User: The target is large ribosomal subunit protein eL8 from Archaeoglobus fulgidus.

Target sequence: MYVRFEVPEDMQNEALSLLEKVRESGKVKKGTNETTKAVERGLAKLVYIAEDVDPPEIVAHLPLLCEEKNVPYIYVKSKNDLGRAVGIEVPCASAAIINEGELRKELGSLVEKIKGLQK

Starting nanobody, numbered sequentially rather than by an antibody scheme: QVQLVESGGGLVQAGGSLRLSCAASGSVSSIDLMGWYRQAPGKQRELVAAITSLGITIYGDFVKGRFTISRGNAKNTVYLQMNSLSVEDTAVYYCAALKLIGPAKANKYWGQGTQVTVSS

Computed backbone of the complex, before any changes:
Amino acid sequence: MYVRFEVPEDMQNEALSLLEKVRESGKVKKGTNETTKAVERGLAKLVYIAEDVDPPEIVAHLPLLCEEKNVPYIYVKSKNDLGRAVGIEVPCASAAIINEGELRKELGSLVEKIKGLQK
Amino acid sequence: QVQLVESGGGLVQAGGSLRLSCAASGSVSSIDLMGWYRQAPGKQRELVAAITSLGITIYGDFVKGRFTISRGNAKNTVYLQMNSLSVEDTAVYYCAALKLIGPAKANKYWGQGTQVTVSS
């Protein structure tokens, strides 16, 4: 319903690893409320959306909002995996990198790969 | 608790226009998103249009510039102007409001729906 393109599993794993590392040296927003507000305000540099959100209306707006705001976004299979990557003890339906910290090159490389999936 | 009341549906000829309204009442101060979904018989409910608390508008791909969502002065009312309607737009249109309350949780509120029927 809200999944607009396929993401290879190795790219999902790369993205989750990046998110964990950015949490240490940069800034991450966790959960759909904070993620939605970050995109609206032009603060988000990469948005993560879990593919297993139920009900899907929780995140259905995010792909469209990201496209309206020209924010890259990527899907990951599991909201449980996303929760672990952002360091919370509950599932997380979406998250955003706000500041990549020391990981500017890694973020840039991943964003370019994502753009290749949407062509 | 949020209550949503839709109005403005009906029968219209292809190529015609309708304007839907939705008024929200109750605990409206923390609504993060308001908008419209539609459901045709035998199909899943799909997002038509939404407006965020900051006024950013988004549209489903099938809208293709034909519909416009807007918010009233009090911000508790949303409108959907639907132009260039076709038979494929025939559905029940539901007003929806969303309060985002957790990392993977939301409170969803639905109106009772208003029928839009487009005749050829």

Advisor: Every structure and binding outcome here is computed, not measured.

User: The first variant changes binder Leu33 to Ile and Lys105 to Ser. Leu33, in CDR1, rests on target His61, while Lys105, in CDR3, only grazes target Ile58. Is predicted binding tightened or loosened?

Advisor: Loosened, by the look of the prediction, so the starting design remains the baseline. Ile33 meets target Glu57 instead of His61, and Ser105 stays peripheral. The binder shifts, and its Thr52 loses a hydrogen bond to target Glu40. Isoleucine branches closer to the backbone and may fit less well, though either mutation could be responsible.

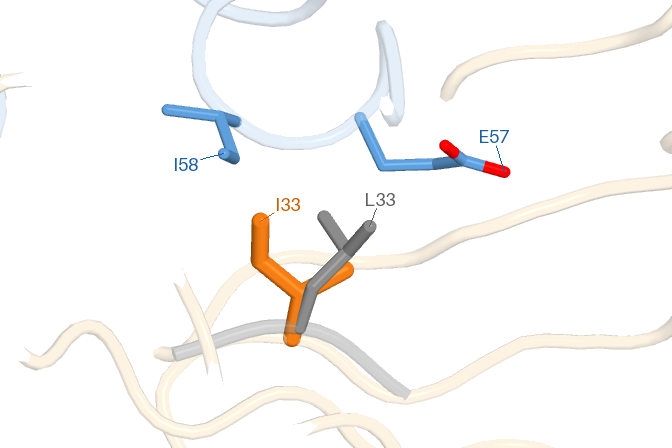
Leu33 to Ile near target Glu57 and Ile58, with the old binder overlaid on the new pose, the old side chain gray, the new one orange and target residues blue. The close-ups each come from a single predicted structure, whose polar contacts are dashed; the description keeps to bonds found in a majority of the models.

User: Binder Asp32, in CDR1, lightly brushes target Asn33 and Lys37. Is Asp32 to Leu likely to make the binder stickier?

Advisor: No, it is predicted to be far less sticky. The variant cannot be placed reliably, so there are no new contacts to interpret. Aspartate may support the loop's shape or complement the nearby lysine's charge.

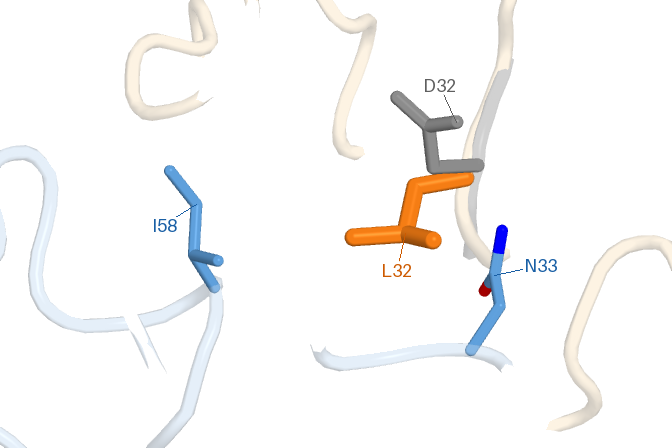
Asp32 to Leu, with the old binder overlaid on the new pose and target Asn33 and Ile58 drawn.

User: In CDR2, binder Ile56 lies against target Glu40 and Leu65. Is the design a worse binder after Ile56 to Val?

Advisor: No, it is predicted to bind slightly better, and it becomes the baseline. Val56 keeps the hydrophobic contact with Leu65 and lets go of Glu40. A smaller side chain seems sufficient, though the contacts do not clearly explain the gain.

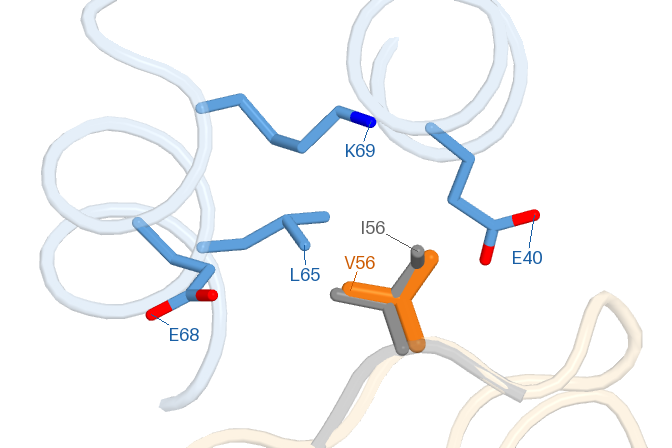
Ile56 to Val beside target Glu40, Leu65, Glu68 and Lys69.

User: Next are Pro103 to Phe and Lys108 to Tyr in CDR3. Pro103 touches target Ile88, Val90 and Cys92, with a backbone hydrogen bond to Ala93. Lys108 touches target Pro55 and forms a salt bridge with Glu57. Is this variant going to bind worse?

Advisor: No, better in the prediction, and both mutations enter the baseline. Phe103 keeps proline's contacts, reaches target Lys30 and Gly31, and makes a backbone hydrogen bond to Thr32. Tyr108 retains only Pro55. The phenyl ring plausibly fills its site more fully, but this pair alone cannot assign the credit.

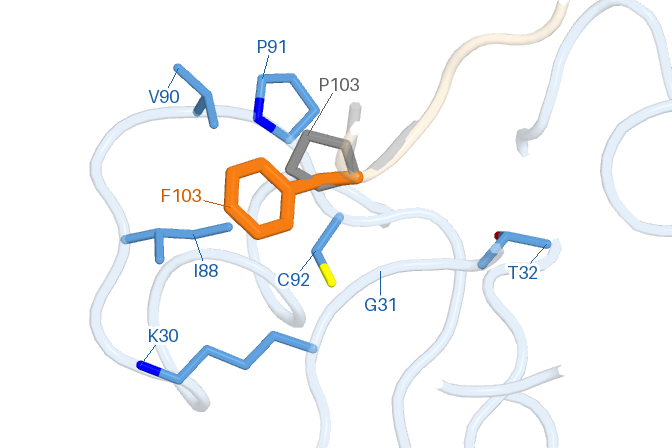
Pro103 to Phe among target Lys30, Gly31, Thr32, Ile88, Val90 and Cys92.

User: Binder Phe103 now spans from target Lys30 to Ile88 and Val90. With Phe103 to Asn, is binding tightened or loosened?

Advisor: Loosened, according to the prediction. Asn103 keeps target Gly31, Ile88, Cys92 and the backbone bond to Ala93, but loses Lys30, Val90 and the bond to Thr32. A small polar amide apparently cannot replace the ring's broad nonpolar surface.

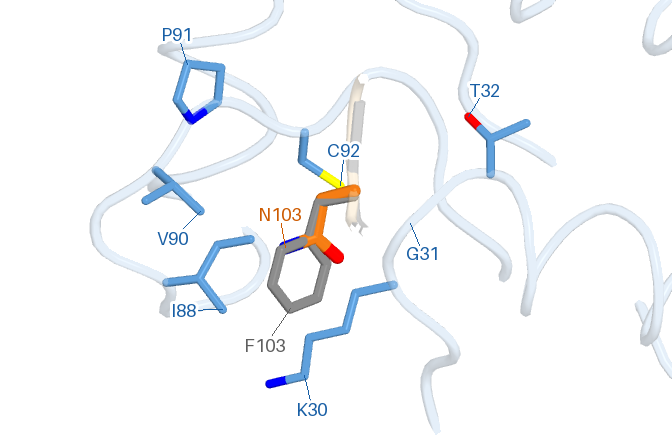
Phe103 to Asn among target Lys30, Gly31, Ile88, Val90 and Cys92.

User: Binder Val56 touches target Leu65, and binder Tyr108 touches target Pro55. Are Val56 to Ile and Tyr108 to Leu likely to make the binder stickier?

Advisor: Yes, it is predicted to be stickier, so the baseline now carries Ile56, Phe103 and Leu108. The restored Ile56 still meets Leu65, Leu108 lies against target Glu57, and binder Ala106 gains contact with target Ile58. Since valine was slightly favored at 56 earlier, a better CDR3 fit is a plausible explanation, although Leu108 is not tested alone.

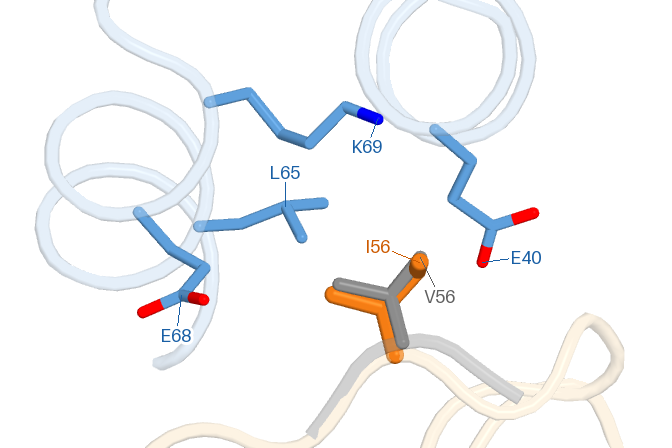
Val56 to Ile beside target Glu40, Leu65, Glu68 and Lys69.

User: Binder Leu54, in CDR2, leans on target Glu40, while Gly102, in CDR3, skims target Gly31, Thr32 and Asn33. Is the design worse than the baseline after Leu54 to Arg and Gly102 to Asn?

Advisor: No, it is expected to bind about the same, and the baseline stands. Arg54 touches target Glu40 and Arg41, Asn102 finds no lasting partner, and binder Phe103 loses target Gly31. Repulsion between the two arginines may offset the added contact.

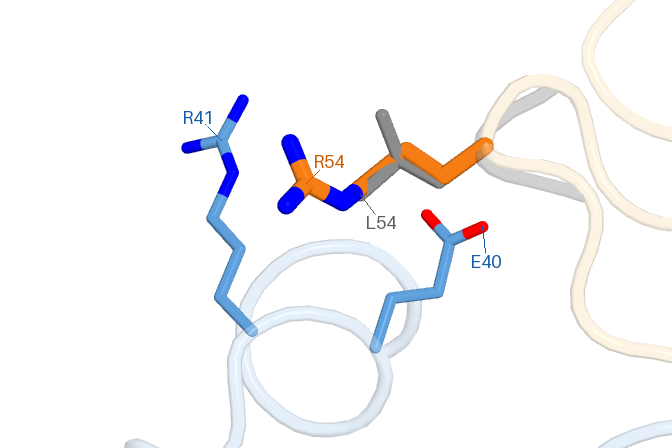
Leu54 to Arg beside target Glu40 and Arg41.

User: Take Gly102 to Ser with Phe103 to Pro. The glycine makes only glancing contact, while Phe103 in this baseline covers target Lys30, Gly31, Ile88 and Val90 and bonds to the Ala93 backbone. Is this variant going to bind worse?

Advisor: Yes, worse as modelled. Ser102 has no stable contact, and Pro103 loses Val90 and the Ala93 bond. Binder Ala104 also trades target Cys92 and Ala93 for Val90. Replacing flexible glycine and adding rigid proline may reshape the loop tip, besides removing the aromatic ring.

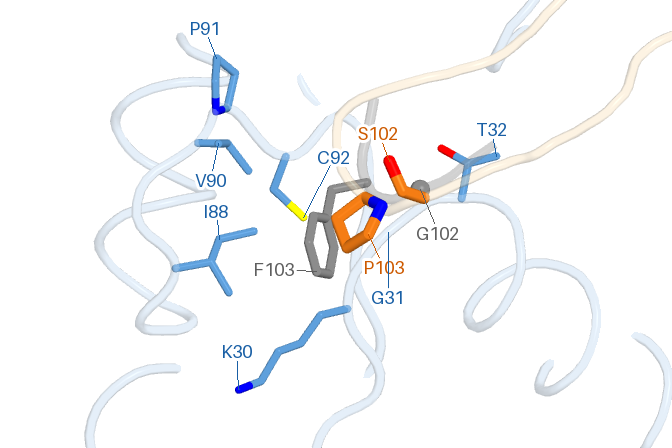
Gly102 to Ser and Phe103 to Pro near target Lys30, Gly31, Ile88 and Val90.

User: Binder Leu33 sits on target His61, and binder Ala106, in CDR3, on target Ile58. With Leu33 to Ala and Ala106 to Gly, is binding tightened or loosened?

Advisor: The prediction is that it loosens. Ala33 no longer holds any steady contact, and Gly106 scarcely reaches target Ile58. Both mutations remove nonpolar surface, and this variant cannot say which loss matters.

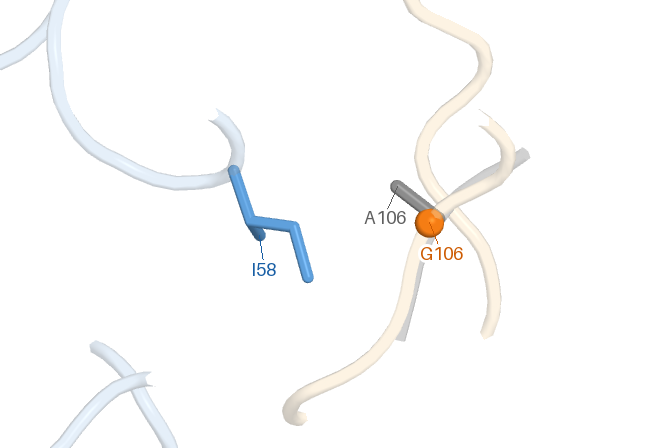
Ala106 to Gly beside target Ile58.

User: Is Ala106 to Gly alone, removing the methyl group that meets target Ile58, likely to make the binder stickier?

Advisor: No, predicted binding is about unchanged, and the baseline keeps alanine. Gly106 again only grazes that isoleucine, so the methyl seems dispensable. This points to Leu33 to Ala, and its lost contact with target His61, as the main cost in the previous pair.

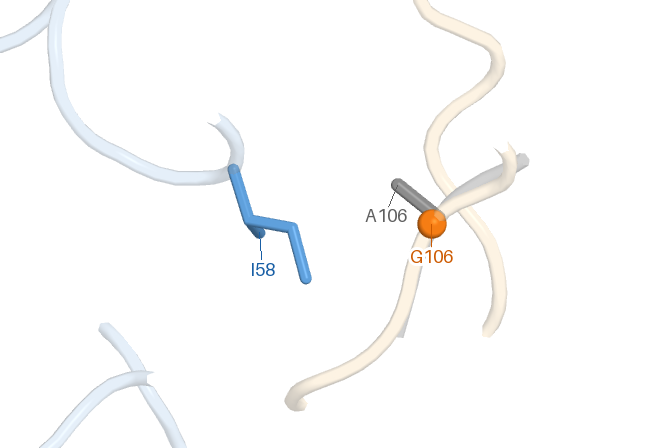
Ala106 to Gly as a single mutation, with target Ile58 drawn.

User: The binder's own Ile58, in CDR2, nestles against target His61, Leu64 and Leu65. Its Leu100, in CDR3, meets target Thr32, Asn33, Thr36 and His61. Is it a worse binder after Ile58 to Tyr and Leu100 to Trp?

Advisor: Yes, it is predicted to bind worse. Trp100 keeps leucine's partners and adds a hydrogen bond to the backbone of target Ile58. However, Tyr58 loses Leu64, binder Ile56 loses Leu65, and binder Ala104 loses target Ala93. One or both bulky rings may disturb the neighboring packing.

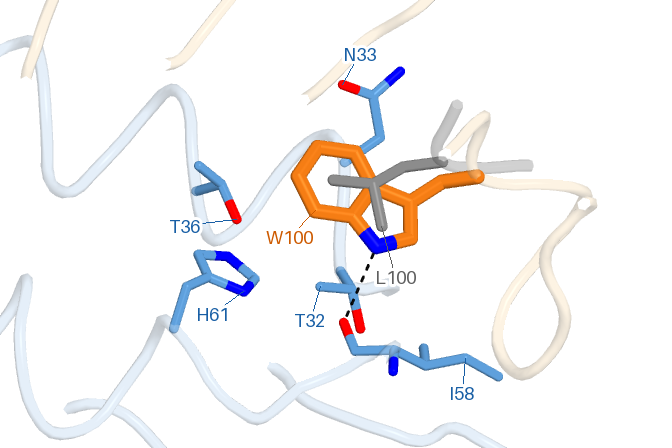
Leu100 to Trp among target Thr32, Asn33, Thr36, Ile58 and His61.

User: Binder Thr57, in CDR2, hardly touches target Glu68, whereas Phe103 covers the patch around target Ile88 and Val90. Is the variant with Thr57 to Lys and Phe103 to Asp going to bind worse?

Advisor: Yes, though only slightly worse in the prediction. Asp103 packs against Ile88 alone, and its backbone bonds to target Thr32 instead of Ala93. Lys57 remains marginal, while binder Ile56 gains target Lys69. Attraction between Lys57 and Glu68 might soften the loss of the ring, but the contacts do not establish why the penalty is small.

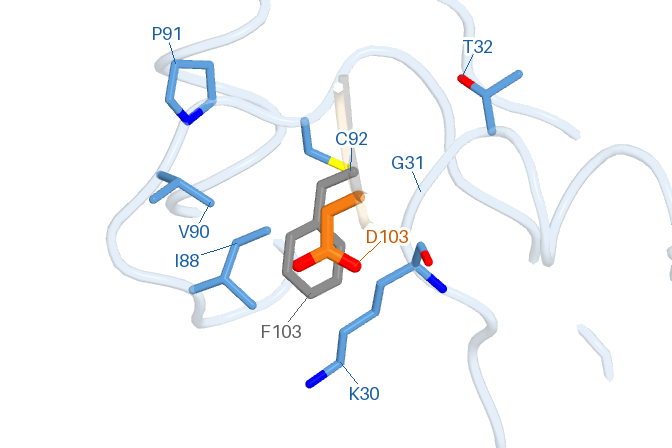
Phe103 to Asp among target Lys30, Thr32, Ile88 and Val90.

User: In CDR2, binder Ser53 brushes target Glu40, and binder Ile56 rests on target Leu65. With Ser53 to His and Ile56 to Glu, is binding tightened or loosened?

Advisor: Loosened, going by the prediction. His53 has no consistent partner. Glu56 touches Glu40 and Leu65 but brings a negative charge close to target Glu68, which probably suits this acidic neighborhood poorly. The histidine may also contribute.

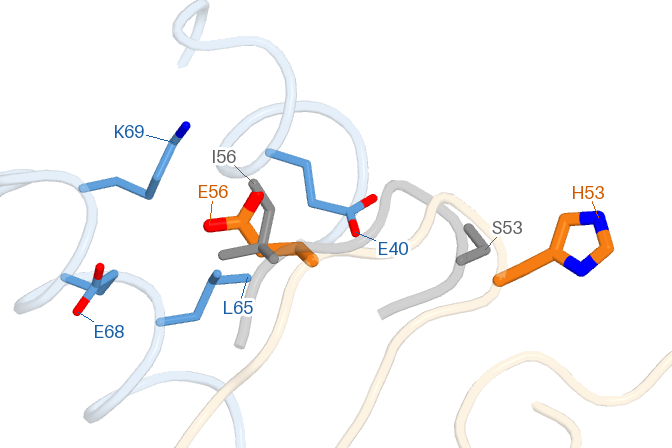
Ser53 to His and Ile56 to Glu near target Glu40, Leu65, Glu68 and Lys69.

User: Another variant pairs Ser53 to Tyr, at the fringe of target Glu40, with binder Ile58 to Lys, over target His61, Leu64 and Leu65. Is that likely to make the binder stickier?

Advisor: No, it is expected to be far less sticky, and no trustworthy bound arrangement emerges. Placing a charge against two leucines could be costly, as could crowding from tyrosine, but there are no dependable contacts to settle it.

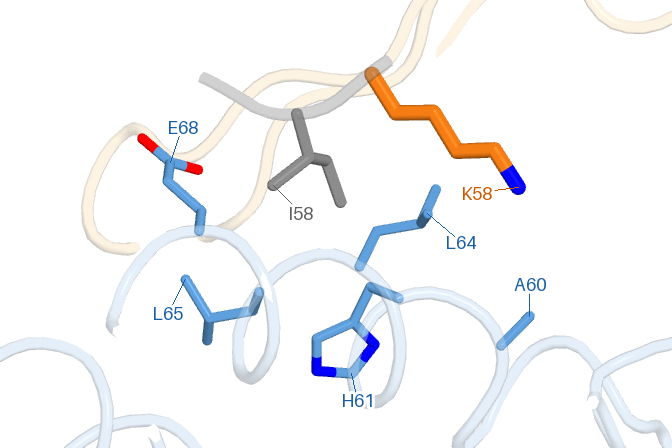
Binder Ile58 to Lys near target Ala60, His61, Leu64, Leu65 and Glu68.

User: Binder Gly102 skims target Gly31 through Asn33, and Phe103 reaches target Lys30, Gly31, Ile88 and Val90. Is the design a worse binder after Gly102 to Asn and Phe103 to Pro?

Advisor: Yes, its computed binding is worse. Asn102 makes no steady contact, Pro103 keeps only Lys30 and Ile88, and binder Ala104 again leaves target Cys92 and Ala93. Asn102 appeared earlier in a neutral pair, so replacing phenylalanine is the likelier cause.

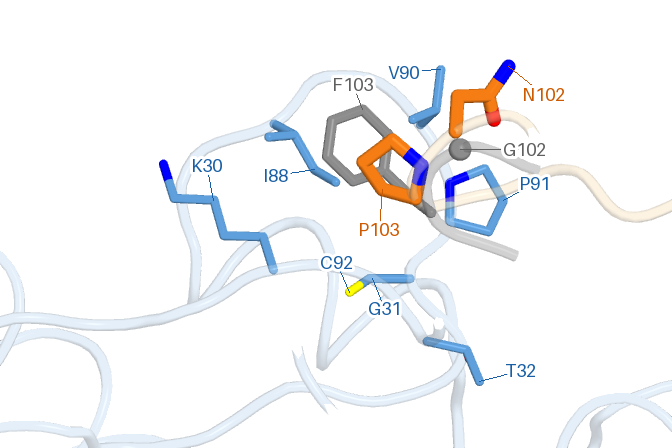
Gly102 to Asn and Phe103 to Pro near target Lys30, Gly31, Ile88 and Val90.

User: Consider Leu33 to Ser, where the binder meets target His61, with Phe103 to Asn, where it meets the patch around target Ile88. Is this variant going to bind worse?

Advisor: Yes, far worse in the prediction. Ser33 loses hold of the target, while Asn103 gives up target Lys30 and Val90, despite touching Cys92 and keeping the Ala93 backbone bond. Thinning the nonpolar packing at two separate sites probably compounds the damage.

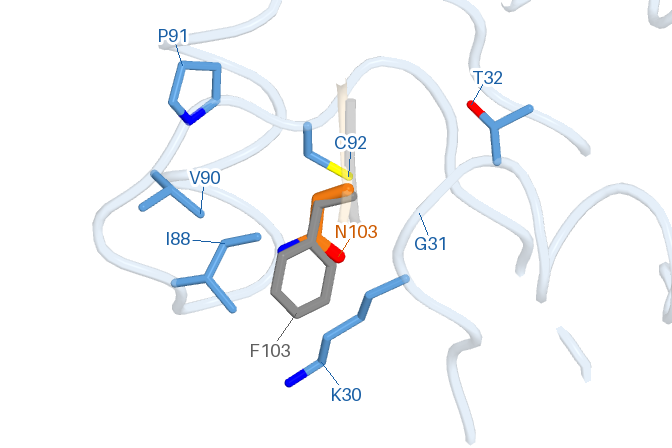
Phe103 to Asn, with target Lys30, Gly31, Ile88, Val90 and Cys92 drawn.

User: With Phe103 to Ser alone, replacing the ring that lies on target Lys30, Gly31, Ile88 and Val90, is binding tightened or loosened?

Advisor: Loosened, as modelled. Ser103 hydrogen-bonds to the backbone of target Pro91, touches Cys92 and keeps the Ala93 bond, but all the ring's packing partners are lost. An extra hydrogen bond does not seem to repay that loss.

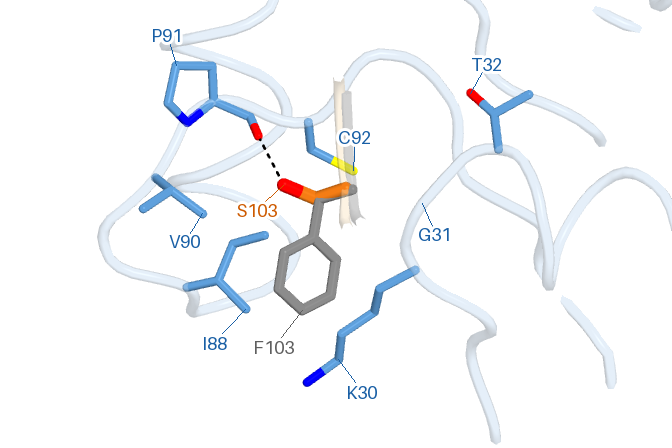
Phe103 to Ser among target Lys30, Ile88, Val90, Pro91 and Cys92.

User: Binder Ser53 just reaches target Glu40, and binder Ile58 covers target His61, Leu64 and Leu65. Are Ser53 to Asn and Ile58 to Asn likely to make the binder stickier?

Advisor: No, it is predicted to be less sticky. Asn53 stays marginal, and Asn58 keeps both leucines but loses His61. New contacts elsewhere, including binder Thr52 on target Leu65, do not make up the difference. A polar amide probably suits this hydrophobic patch less well, though the mutations are not separated.

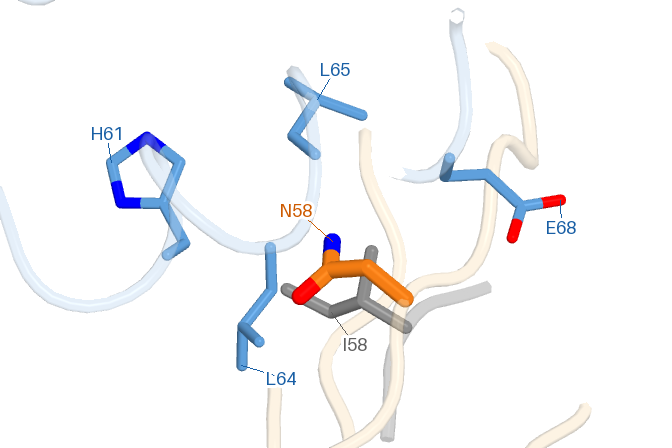
Binder Ile58 to Asn beside target His61, Leu64, Leu65 and Glu68.

User: Which design comes out best overall?

Advisor: It is the baseline carrying Pro103 to Phe and Lys108 to Leu, with position 56 back at isoleucine. It is predicted to bind far better than the start, with a confidently modelled interface.

Final sequence: QVQLVESGGGLVQAGGSLRLSCAASGSVSSIDLMGWYRQAPGKQRELVAAITSLGITIYGDFVKGRFTISRGNAKNTVYLQMNSLSVEDTAVYYCAALKLIGFAKANLYWGQGTQVTVSS

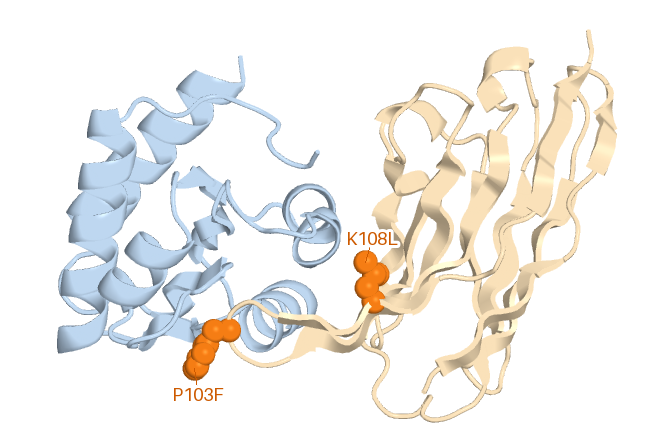
The whole final complex, with the target pale blue, the binder pale orange and the changed side chains, Phe103 and Leu108, as orange spheres.

User: What does this target want from a binder?

Advisor: The predictions favor well-fitted nonpolar side chains. In CDR3, they favor an aromatic Phe103 against target Lys30, Gly31, Ile88 and Val90, with its backbone bonded to Ala93. Binder Leu100 and Ala104 pack on either side. Leucine serves at binder position 108, so a salt bridge to target Glu57 appears unnecessary, and framework Tyr37 and Trp110 also cover that glutamate.

Along the target helix bearing His61, Leu64 and Leu65, the predictions favor medium-sized aliphatic residues: binder Leu33, Ile58, and Ile or Val at 56. Polar support comes from binder Thr52 bonding to target Glu40 and binder Asp61 pairing with target Arg4, though neither is varied.

They disfavor small or polar replacements at binder position 103, and leucine in place of Asp32 despite its scant contact. With less certainty, because the mutations come in pairs, they also disfavor shrinking Leu33, placing an acid at 56, or giving binder position 58 a charged, polar or bulky side chain.